# Antibody Fv variants against a Pseudomonadota transmembrane protein

The target, a transmembrane protein from Pseudomonadota (possibly a single domain): MHTRTKKILDFWFKETPPKKRFQRHKDFDALIKKNFLKDYELAGSNEYDDWQDSPLGSLALVILFDQFSRNMFRDDPKAFIQDHKARLIVNDSVYAGFLDEMDQDQRLFMILPLIHSEEITDHDMAYYLLDKFLKDHPGLISIKKSWKDHTLVIKKFHRYPHRNLVLVRKSTPEEIEFLAQPNSSW

The starting Fv, with VH and VL each numbered sequentially: VH: EVQLVESGGGLVQPGGSLRLSCAASGFTFSDHLMNWVRQAPGKGLEWVGQIENKKFGSTTHYAESVKGRFTISRDDSKNSLYLQMNSLKTEDTAVYYCARTDPKDYTIDYWGQGTTVTVSS VL: DIVMTQTPLSLSVTPGQPASISCKSSQSLVNDGGIINLNWVLQKPGQSPQRLIYEASNRASGVPDRFSGSGSGTDFTLKISRVEAEDVGVYYCMQDGELPTFGQGTKLEIK

Here is the predicted structure of the unmutated complex.
């Protein structure tokens, strides 16, 4: 395993407490940017394409494109610019059987890019993979509820309204009403 | 045995300053996040702030009610947590608890005995 | 800030009988990883607080199995299957997402 792959995975799965992964903290975002911005740039320039030859290399790329991008680029369209690459890696990893070689925590993060998609068919695929690969996840019931809440937004608006400002998309009156409610963003 | 012992409480006038200390033993202090939680007389618990462990840069977070007036710091070589309280108000009167957060589950798992701060004319 | 609301605020229980305490949050306490940011803390008379339950349902070390936590989303419950004299005190629910907040507390007494 490449040294940078190990550093990314150890940071996220061993050194970062699970609760911290989903918190919004400027200092944690800055730490991720300091340590991993160069890896993100190299991955985006296709210099890490050979990482896709292994389960853990693929997972590290997904973490860079789907998770670290959101930490490093708050309130910036760059948070989302590589989402399509993350989803391609997810699809290729499923085809290659790589999820069988991952633990429940790793599988969760491998599948999450599909829930972050504004395409409903990606959500359908995420639920299929959840039923197949996440049955033993200790948080399964809560994950199902969280993902269902995300999917209801895509069914209703066909996009995530909380991204509208950052992506310079005009919100509809219905989206404005939704955004005024609690639990309207992720 | 895990121990957290707070000290430095006392009587102070409004607008005054006070520095609390918490001496820790029985665990690897530098691996743990540390909190201050307070309890006004006859009232419930109120989180005051937290300082992160060394791995995450010992960064601090504060409740809005104390932001700008209170400063949390730590000295890992002395296994000590500090709370510097400035511009004290009568509503800051409370028992102040030092509390440890487990670095794996990220929840408060141990509390000290508390030290009493009284802000009164 | 996430508002935490406990009911009842006071509870008087005959020894050996069950007790139930409700906690409601103004926002969901479940993150995208399926972690529930809800804890229960007990403060016995004249003592410091102690961790009872974390992540909604995990008993802290040394907590008897007559204590159980449940719930998800915004609705949470602490149950004591058979109340004992040592269980007297004030029970707080607490969310520990980005800015921790406590419920008002529920005082449990033996009658």
């Amino acid at each position: 395993m490449h040294t940078r792959t190990k550093k990314i995975l150890d940071f996220w799965f061993k050194e970062t407490p699970p609760k911290k992964r989903f918190q919004r903290h400027k200092d944690f975002d800055a730490l991720i940017k300091k340590n991993f911005l160069k890896d993100y740039e190299l991955a985006g320039s296709n210099e890490y394409d050979d990482w896709q030859d292994s389960p853990l290399g693929s997972l590290a790329l997904v973490i860079l494109f789907d998770q670290f991008s959101r930490n490093m680029f708050r309130d910036d369209p760059k948070a989302f610019i590589q989402d399509h690459k993350a989803r391609l890696i997810v699809n290729d990893s499923v085809y290659a059987g790589f999820l069988d070689e991952m633990d429940q925590d790793q599988r969760l993060f491998m599948i999450l890019p599909l829930i972050h998609s504004e395409e409903i068919t990606d959500h359908d695929m995420a639920y299929y993979l959840l039923d197949k690969f996440l049955k033993d996840h200790p948080g399964l019931i809560s994950i199902k509820k969280s993902w269902k809440d995300h999917t209801l937004v895509i069914k209703k608006f066909h996009r995530y309204p909380h991204r509208n400002l950052v992506l310079v998309r005009k919100s509809t009156p219905e989206e404005i009403e939704f955004l005024a409610q609690p639990n309207s963003s992720w | 045995e895990v121990q957290l012992v707070e000290s430095g409480g006392g009587l102070v006038q409004p607008g005054g300053s006070l520095r609390l200390s918490c001496a820790a033993s029985g665990f690897t202090f530098s691996d743990h996040l540390m909190n201050w939680v307070r309890q006004a007389p006859g009232k419930g618990l109120e989180w005051v702030g937290q300082i992160e462990n060394k791995k995450f840069g010992s960064t601090t977070h504060y409740a809005e009610s104390v932001k700008g007036r209170f400063t949390i710091s730590r000295d890992d070589s002395k296994n000590s947590l500090y709370l510097q309280m400035n511009s004290l108000k009568t509503e800051d009167t409370a028992v102040y608890y030092c509390a440890r957060t487990d670095p794996k589950d990220y929840t408060i798992d141990y509390w000290g005995q508390g030290t009493t701060v009284t802000v009164s004319s | 800030d996430i508002v935490m609301t406990q009911t009842p605020l006071s509870l008087s229980v005959t020894p050996g009988q069950p007790a139930s305490i409700s906690c409601k949050s103004s926002q969901s306490l479940v993150n995208d990883g399926g972690i529930i940011n809800l804890n229960w803390v007990l403060q016995k008379p004249g003592q410091s607080p102690q961790r009872l339950i974390y992540e909604a349902s995990n008993r802290a070390s040394g907590v008897p199995d007559r204590f159980s936590g449940s719930g998800s989303g915004t609705d949470f419950t602490l149950k004591i299957s058979r109340v004992e004299a040592e269980d007297v005190g004030v029970y707080y629910c607490m969310q520990d997402g980005e800015l921790p907040t406590f419920g008002q507390g529920t005082k449990l007494e033996i009658k």

All structures and binding changes here are computational predictions, not measurements.

## CDR-L1 beside target Phe22 and Asn183

Is VL N31Q a gain-of-affinity substitution?

No, it reduces predicted affinity relative to the starting design. VL Asn31 rests against target Phe22. The longer glutamine keeps that contact and adds a hydrogen bond to the backbone of target Lys19, while the VL Gly34 backbone bonds to target Ser142. However, hydrogen bonds from VL Asp32 to target Ser146 and from VH Lys55 to the target Glu15 backbone disappear, which may outweigh the gains.

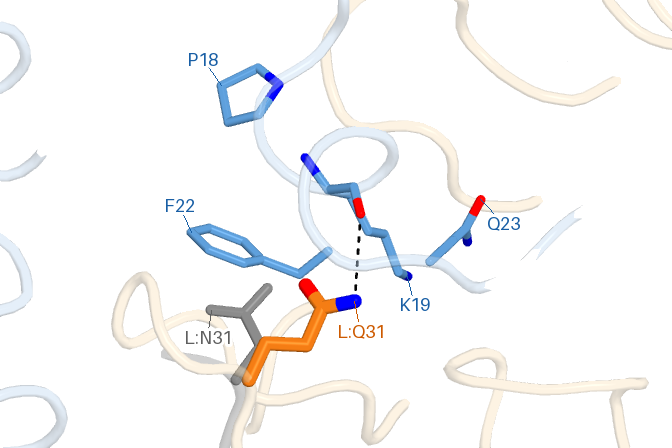
VL N31Q near target Lys19 and Phe22, with the old side chain gray, the new one orange and target residues blue. These views use one predicted model apiece and draw its polar contacts as dashes; some don't hold up in repeat predictions, and the text doesn't count them.

Is the VL N31Y variant worth synthesizing for tighter binding?

No, it is predicted to bind far worse. Tyrosine lies against target Phe22 as asparagine does, VL Ile35 joins it there, and VL Asp32 gains a hydrogen bond to target His116. These contacts do not explain the drop, though the ring may be too bulky for this part of the loop.

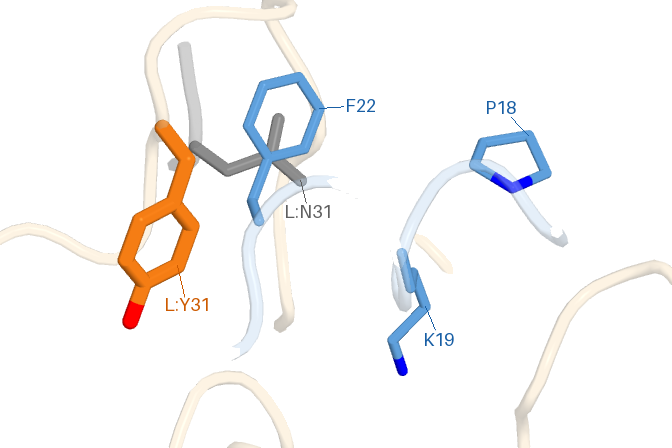
VL N31Y with target Pro18, Lys19 and Phe22.

How would you characterise the impact of VL S28P on the bound state?

The modelled bound state is destabilised, so the starting design remains the current lead. The backbone of VL Ser28 hydrogen-bonds to target Asn183, whereas proline only leans against it. The bond between VL Asp32 and target Ser146 also goes. Proline has no backbone NH and restricts loop geometry, and either could account for the loss.

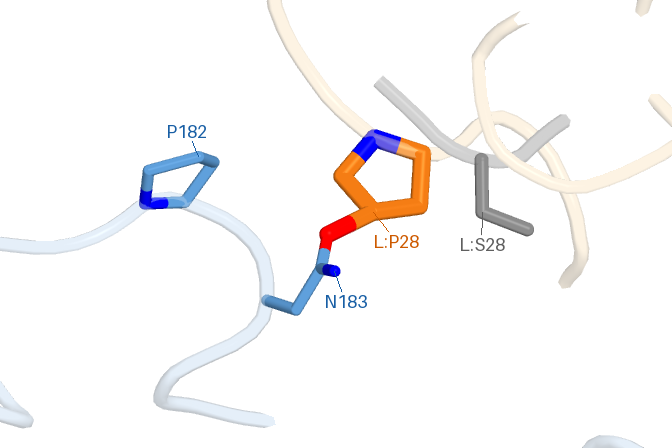
VL S28P beside target Pro182 and Asn183.

## CDR-L3 and the VH loops

Will VL L99Y let the binder engage the target more strongly?

Yes, stronger binding is predicted, and this variant becomes the current lead. In CDR-L3, Leu99 makes no lasting contact with the target, but tyrosine reaches target His25. VH Thr59 also gains a hydrogen bond to target Asp27, although VH His61 lets go of target His25 and VH Lys55 loses its bond to the target Glu15 backbone. The longer aromatic side chain plausibly spans a gap that leucine cannot.

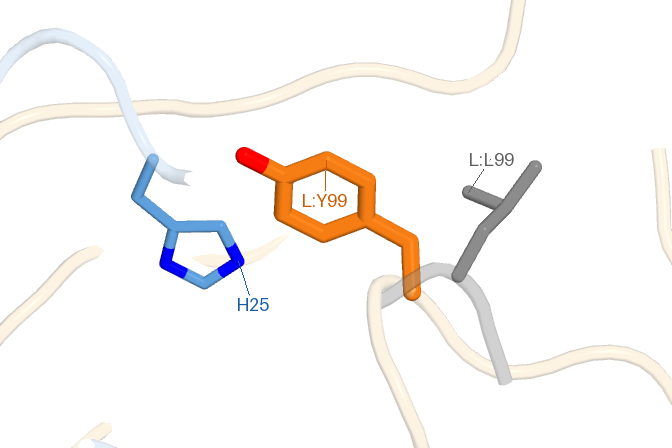
VL L99Y next to target His25.

If the binder carried VH E52W, would its binding get stronger?

No, it would be expected to weaken sharply. Glu52, in CDR-H2, forms a salt bridge with target Lys20. Tryptophan instead presses against target Pro17, Lys20 and Phe28, the binder shifts, and VH Phe56 loses its hold on target Lys20, Phe28 and Leu31. A new hydrogen bond from VH Gln50 to that lysine seems poor compensation for a lost charge pair and a displaced ring.

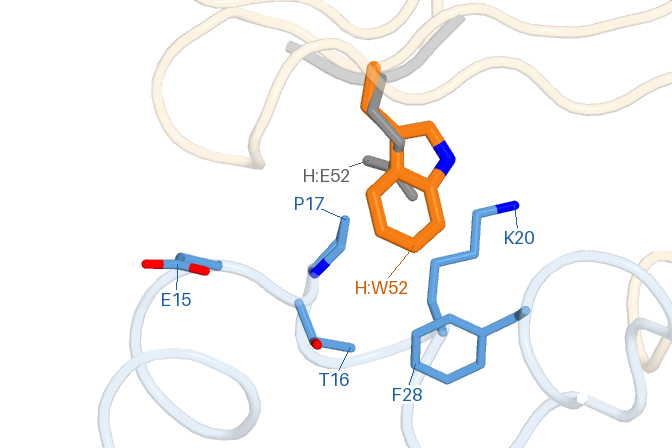
VH E52W near target Pro17, Lys20 and Phe28, with the old binder laid onto the new pose.

VH Y106P: keep or toss, binding-wise?

Toss; predicted binding worsens greatly. Tyr106, in CDR-H3, spreads across target Pro17, Lys19, Lys20 and Gln23. Proline retains Pro17 and Lys19 and adds a backbone hydrogen bond to the latter, but no longer reaches the others. Its compact ring probably covers too little of this surface and may also constrain the loop.

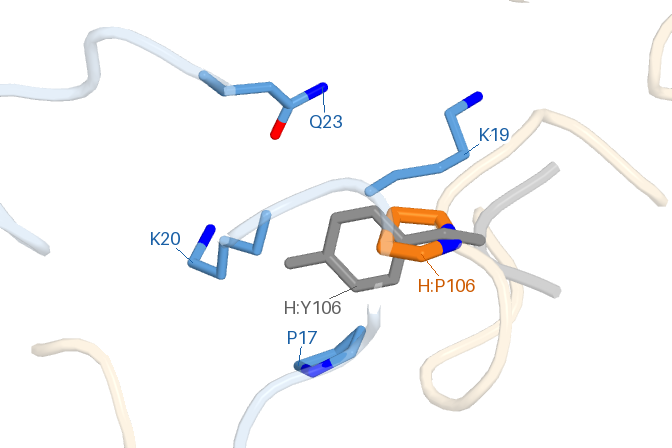
VH Y106P with target Pro17, Lys19, Lys20 and Gln23.

Is VH N53K + VL E98D a gain-of-affinity pair of substitutions?

Yes, computed affinity improves, and both join the current lead. In CDR-H2, Asn53 has no stable target contact, and lysine only grazes target Glu15. In CDR-L3, Glu98 lies against target Gln23 and Arg24 and bonds to the Arg24 backbone; the shorter aspartate hydrogen-bonds to target His25 instead.

Elsewhere, VH Lys55 forms a salt bridge with target Glu15. Target Lys19 loses contact with VL Ile35 but gains hydrogen bonds to VH Thr107 and the VH Tyr106 backbone. This richer polar network may explain the gain, but neither substitution can be credited alone.

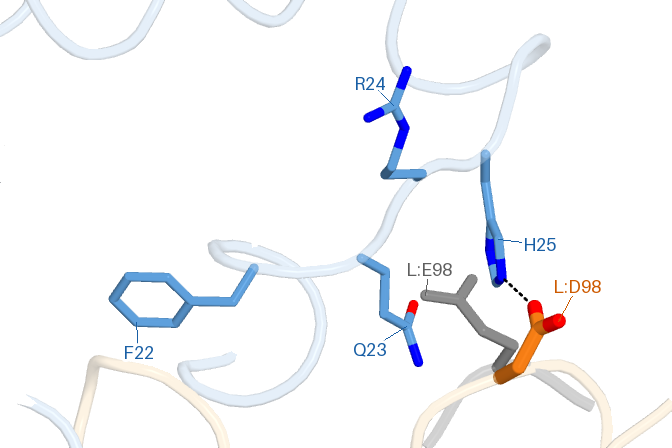
VL E98D beside target Gln23, Arg24 and His25.

## Around target Phe22, Asp27 and Pro182

Is the VL N37F variant worth synthesizing if the goal is tighter binding?

Yes, it is predicted to bind better, and it becomes the current lead. Asn37, in CDR-L1, touches only target Lys19, while phenylalanine also reaches target Phe22 and Gln23. A nonpolar ring likely suits both the lysine's hydrocarbon stem and the aromatic neighbour.

Other contacts rearrange. The VL Ser28 and Asn31 backbones bond to target Pro182 and Ser146 respectively, VL Asp32 trades target Phe22 and Ser146 for Leu112, and the VH Lys55 salt bridge is lost.

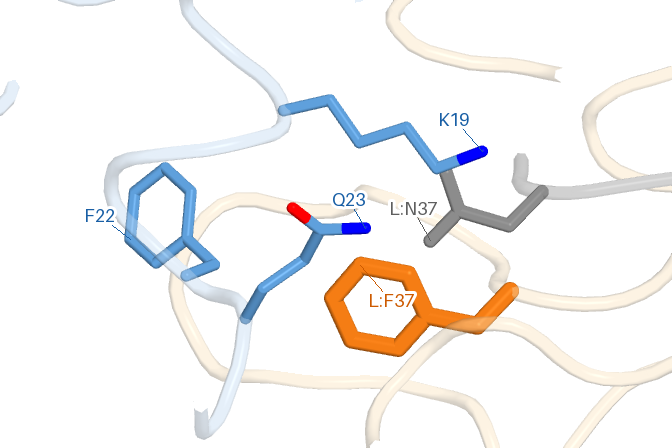
VL N37F with target Lys19, Phe22 and Gln23.

What impact does VH T59R have on the bound state?

The bound state is strongly destabilised in the prediction. Thr59, in CDR-H2, sits against target Asp27 and hydrogen-bonds to it. Arginine extends instead to target Leu31 and the Glu15 backbone. Despite some new contacts, including a bond from VH His61 to target Asp27, VH Phe56 comes away from target Lys20 and Phe28. The long side chain appears to intrude on the patch that this ring occupies.

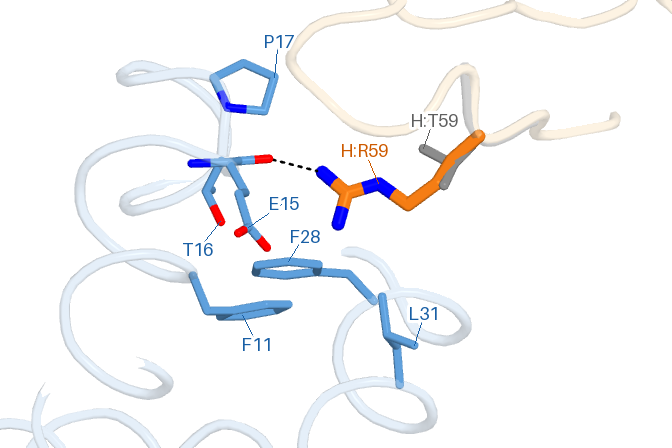
VH T59R near target Glu15, Phe28 and Leu31, with the old binder laid onto the new pose.

Will VL S28G let the binder engage the target more strongly?

No, it is predicted to bind about as strongly, and the current lead keeps serine. Both residues make the same backbone-to-backbone hydrogen bond from CDR-L1 to target Pro182, suggesting that the serine side chain matters little. Added contacts from VH Phe56 to target Phe11 and Thr16 bring no evident benefit.

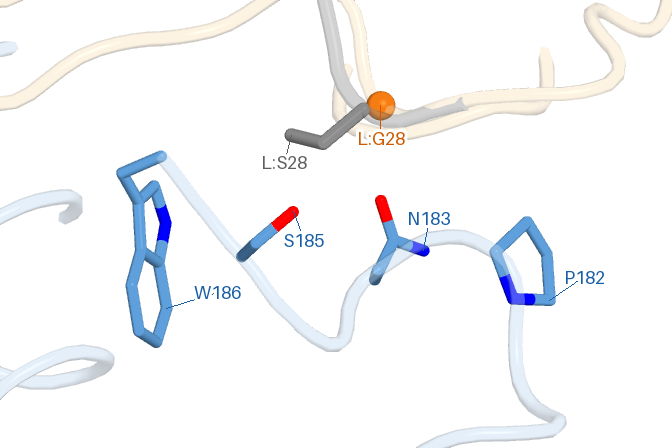
VL S28G near target Pro182, Asn183, Ser185 and Trp186.

If the binder carried VL D98T + VL Y99I, would its binding get stronger?

No, predicted binding weakens instead. In the current lead, VL Asp98 only brushes target Arg24 and His25, as does threonine. VL Tyr99, however, rests on target His25 and hydrogen-bonds to the backbones of target Lys26 and Asp27 and to the Asp27 side chain. Isoleucine, lacking both ring and hydroxyl, keeps none of this. Losing tyrosine is the likelier cause, although the paired change cannot prove it.

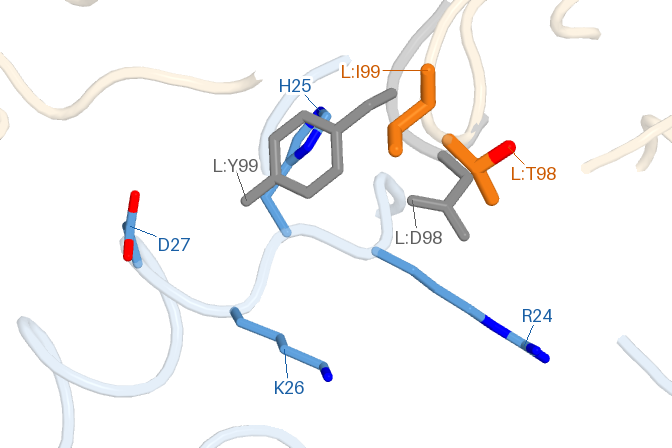
VL D98T + VL Y99I with target Arg24, His25, Lys26 and Asp27.

## The tip of CDR-L1

VL N31A: keep or toss, binding-wise?

Either; predicted binding is about the same, and the current lead retains asparagine. Alanine preserves both the contact with target Phe22 and the backbone hydrogen bond to target Ser146. Together with the glutamine and tyrosine variants, this suggests that the amide is dispensable but extra size is unwelcome.

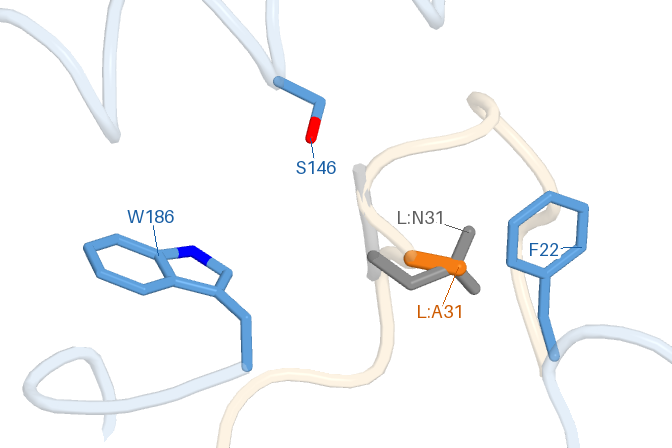
VL N31A with target Phe22, Ser146 and Trp186.

Is VL G33E a gain-of-affinity substitution?

No, it greatly reduces modelled affinity. VL Gly33 just skims target Phe22, Leu108 and Ile143. Glutamate gains a salt bridge with target Arg21, but pushes in among target Phe22, Leu108 and Phe109, close to the negatively charged target Asp105. Placing a carboxylate in greasy surroundings near a like charge probably costs more than the bridge returns. The VH Tyr106 backbone also loses its bond to target Lys19.

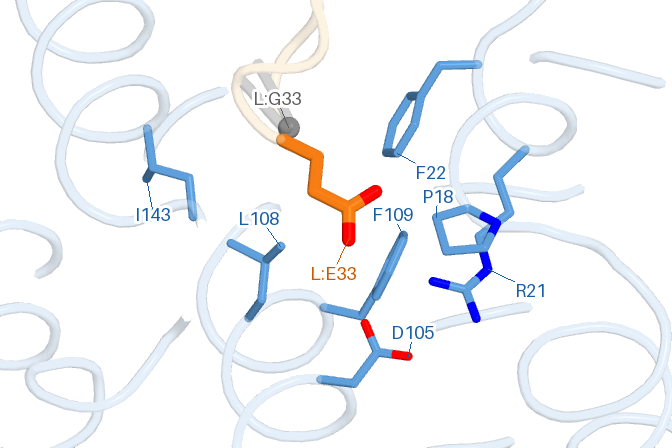
VL G33E among target Arg21, Phe22, Asp105, Leu108 and Phe109.

Is the VL G34P variant worth synthesizing for tighter binding?

Probably not; predicted binding looks unchanged, and the substitution is not carried forward. VL Gly34 makes only glancing contact with target Ser142 and Ile143. Proline settles against target Phe22, His137, Gly139 and Ile143, and VL Asn31 gains contacts too, but VL Ile35 leaves target Phe22. The gains and the loss may offset each other.

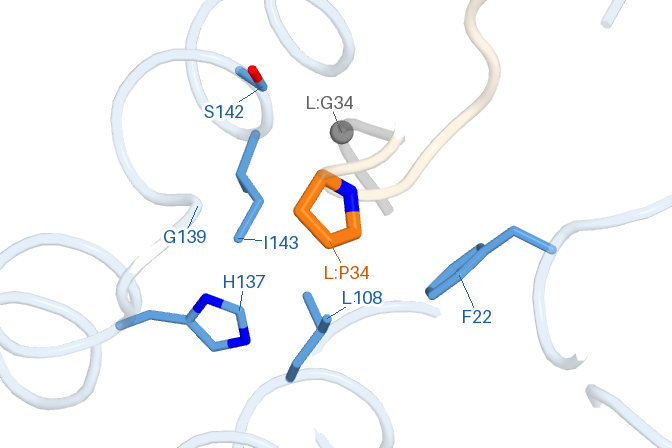
VL G34P near target Phe22, His137, Gly139 and Ile143.

## The whole interface

The best design carries VH N53K + VL N37F + VL E98D + VL L99Y. It is predicted to bind far better than the starting Fv, through a confidently modelled interface.

Its sequence: VH: EVQLVESGGGLVQPGGSLRLSCAASGFTFSDHLMNWVRQAPGKGLEWVGQIEKKKFGSTTHYAESVKGRFTISRDDSKNSLYLQMNSLKTEDTAVYYCARTDPKDYTIDYWGQGTTVTVSS VL: DIVMTQTPLSLSVTPGQPASISCKSSQSLVNDGGIIFLNWVLQKPGQSPQRLIYEASNRASGVPDRFSGSGSGTDFTLKISRVEAEDVGVYYCMQDGDYPTFGQGTKLEIK

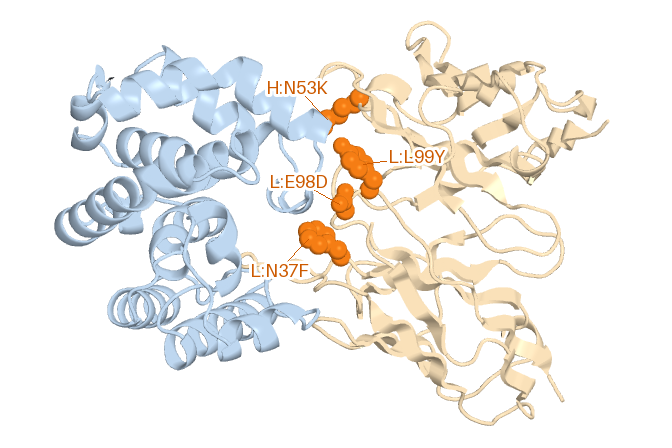
The final complex, with the target pale blue, the binder pale orange and side chains that differ from the start as orange spheres.

The predictions favor aromatic side chains along the target stretch from Pro17 to Leu31. VH Tyr106 covers target Pro17, Lys19 and Lys20, and VL Phe37 covers target Lys19, Phe22 and Gln23. VL Tyr99 offers a ring to target His25 and hydrogen bonds around Asp27. VH Phe56, never itself substituted, lies against target Phe28 and Leu31.

They also favor matched polar partners: acidic VH Glu52 for target Lys20 and a short hydrogen-bonding side chain, VH Thr59, for target Asp27. VL Asp96, also unvaried, pairs with target Lys19. VH Lys53 and VL Asp98 are supported only as a pair.

In CDR-L1, the predictions favor small residues at VL positions 28, 31 and 33, while VL position 34 tolerates proline. They argue against proline at VL 28 or VH 106, added bulk at VL 31, glutamate at VL 33, and large side chains at VH 52 or 59 that disturb VH Phe56.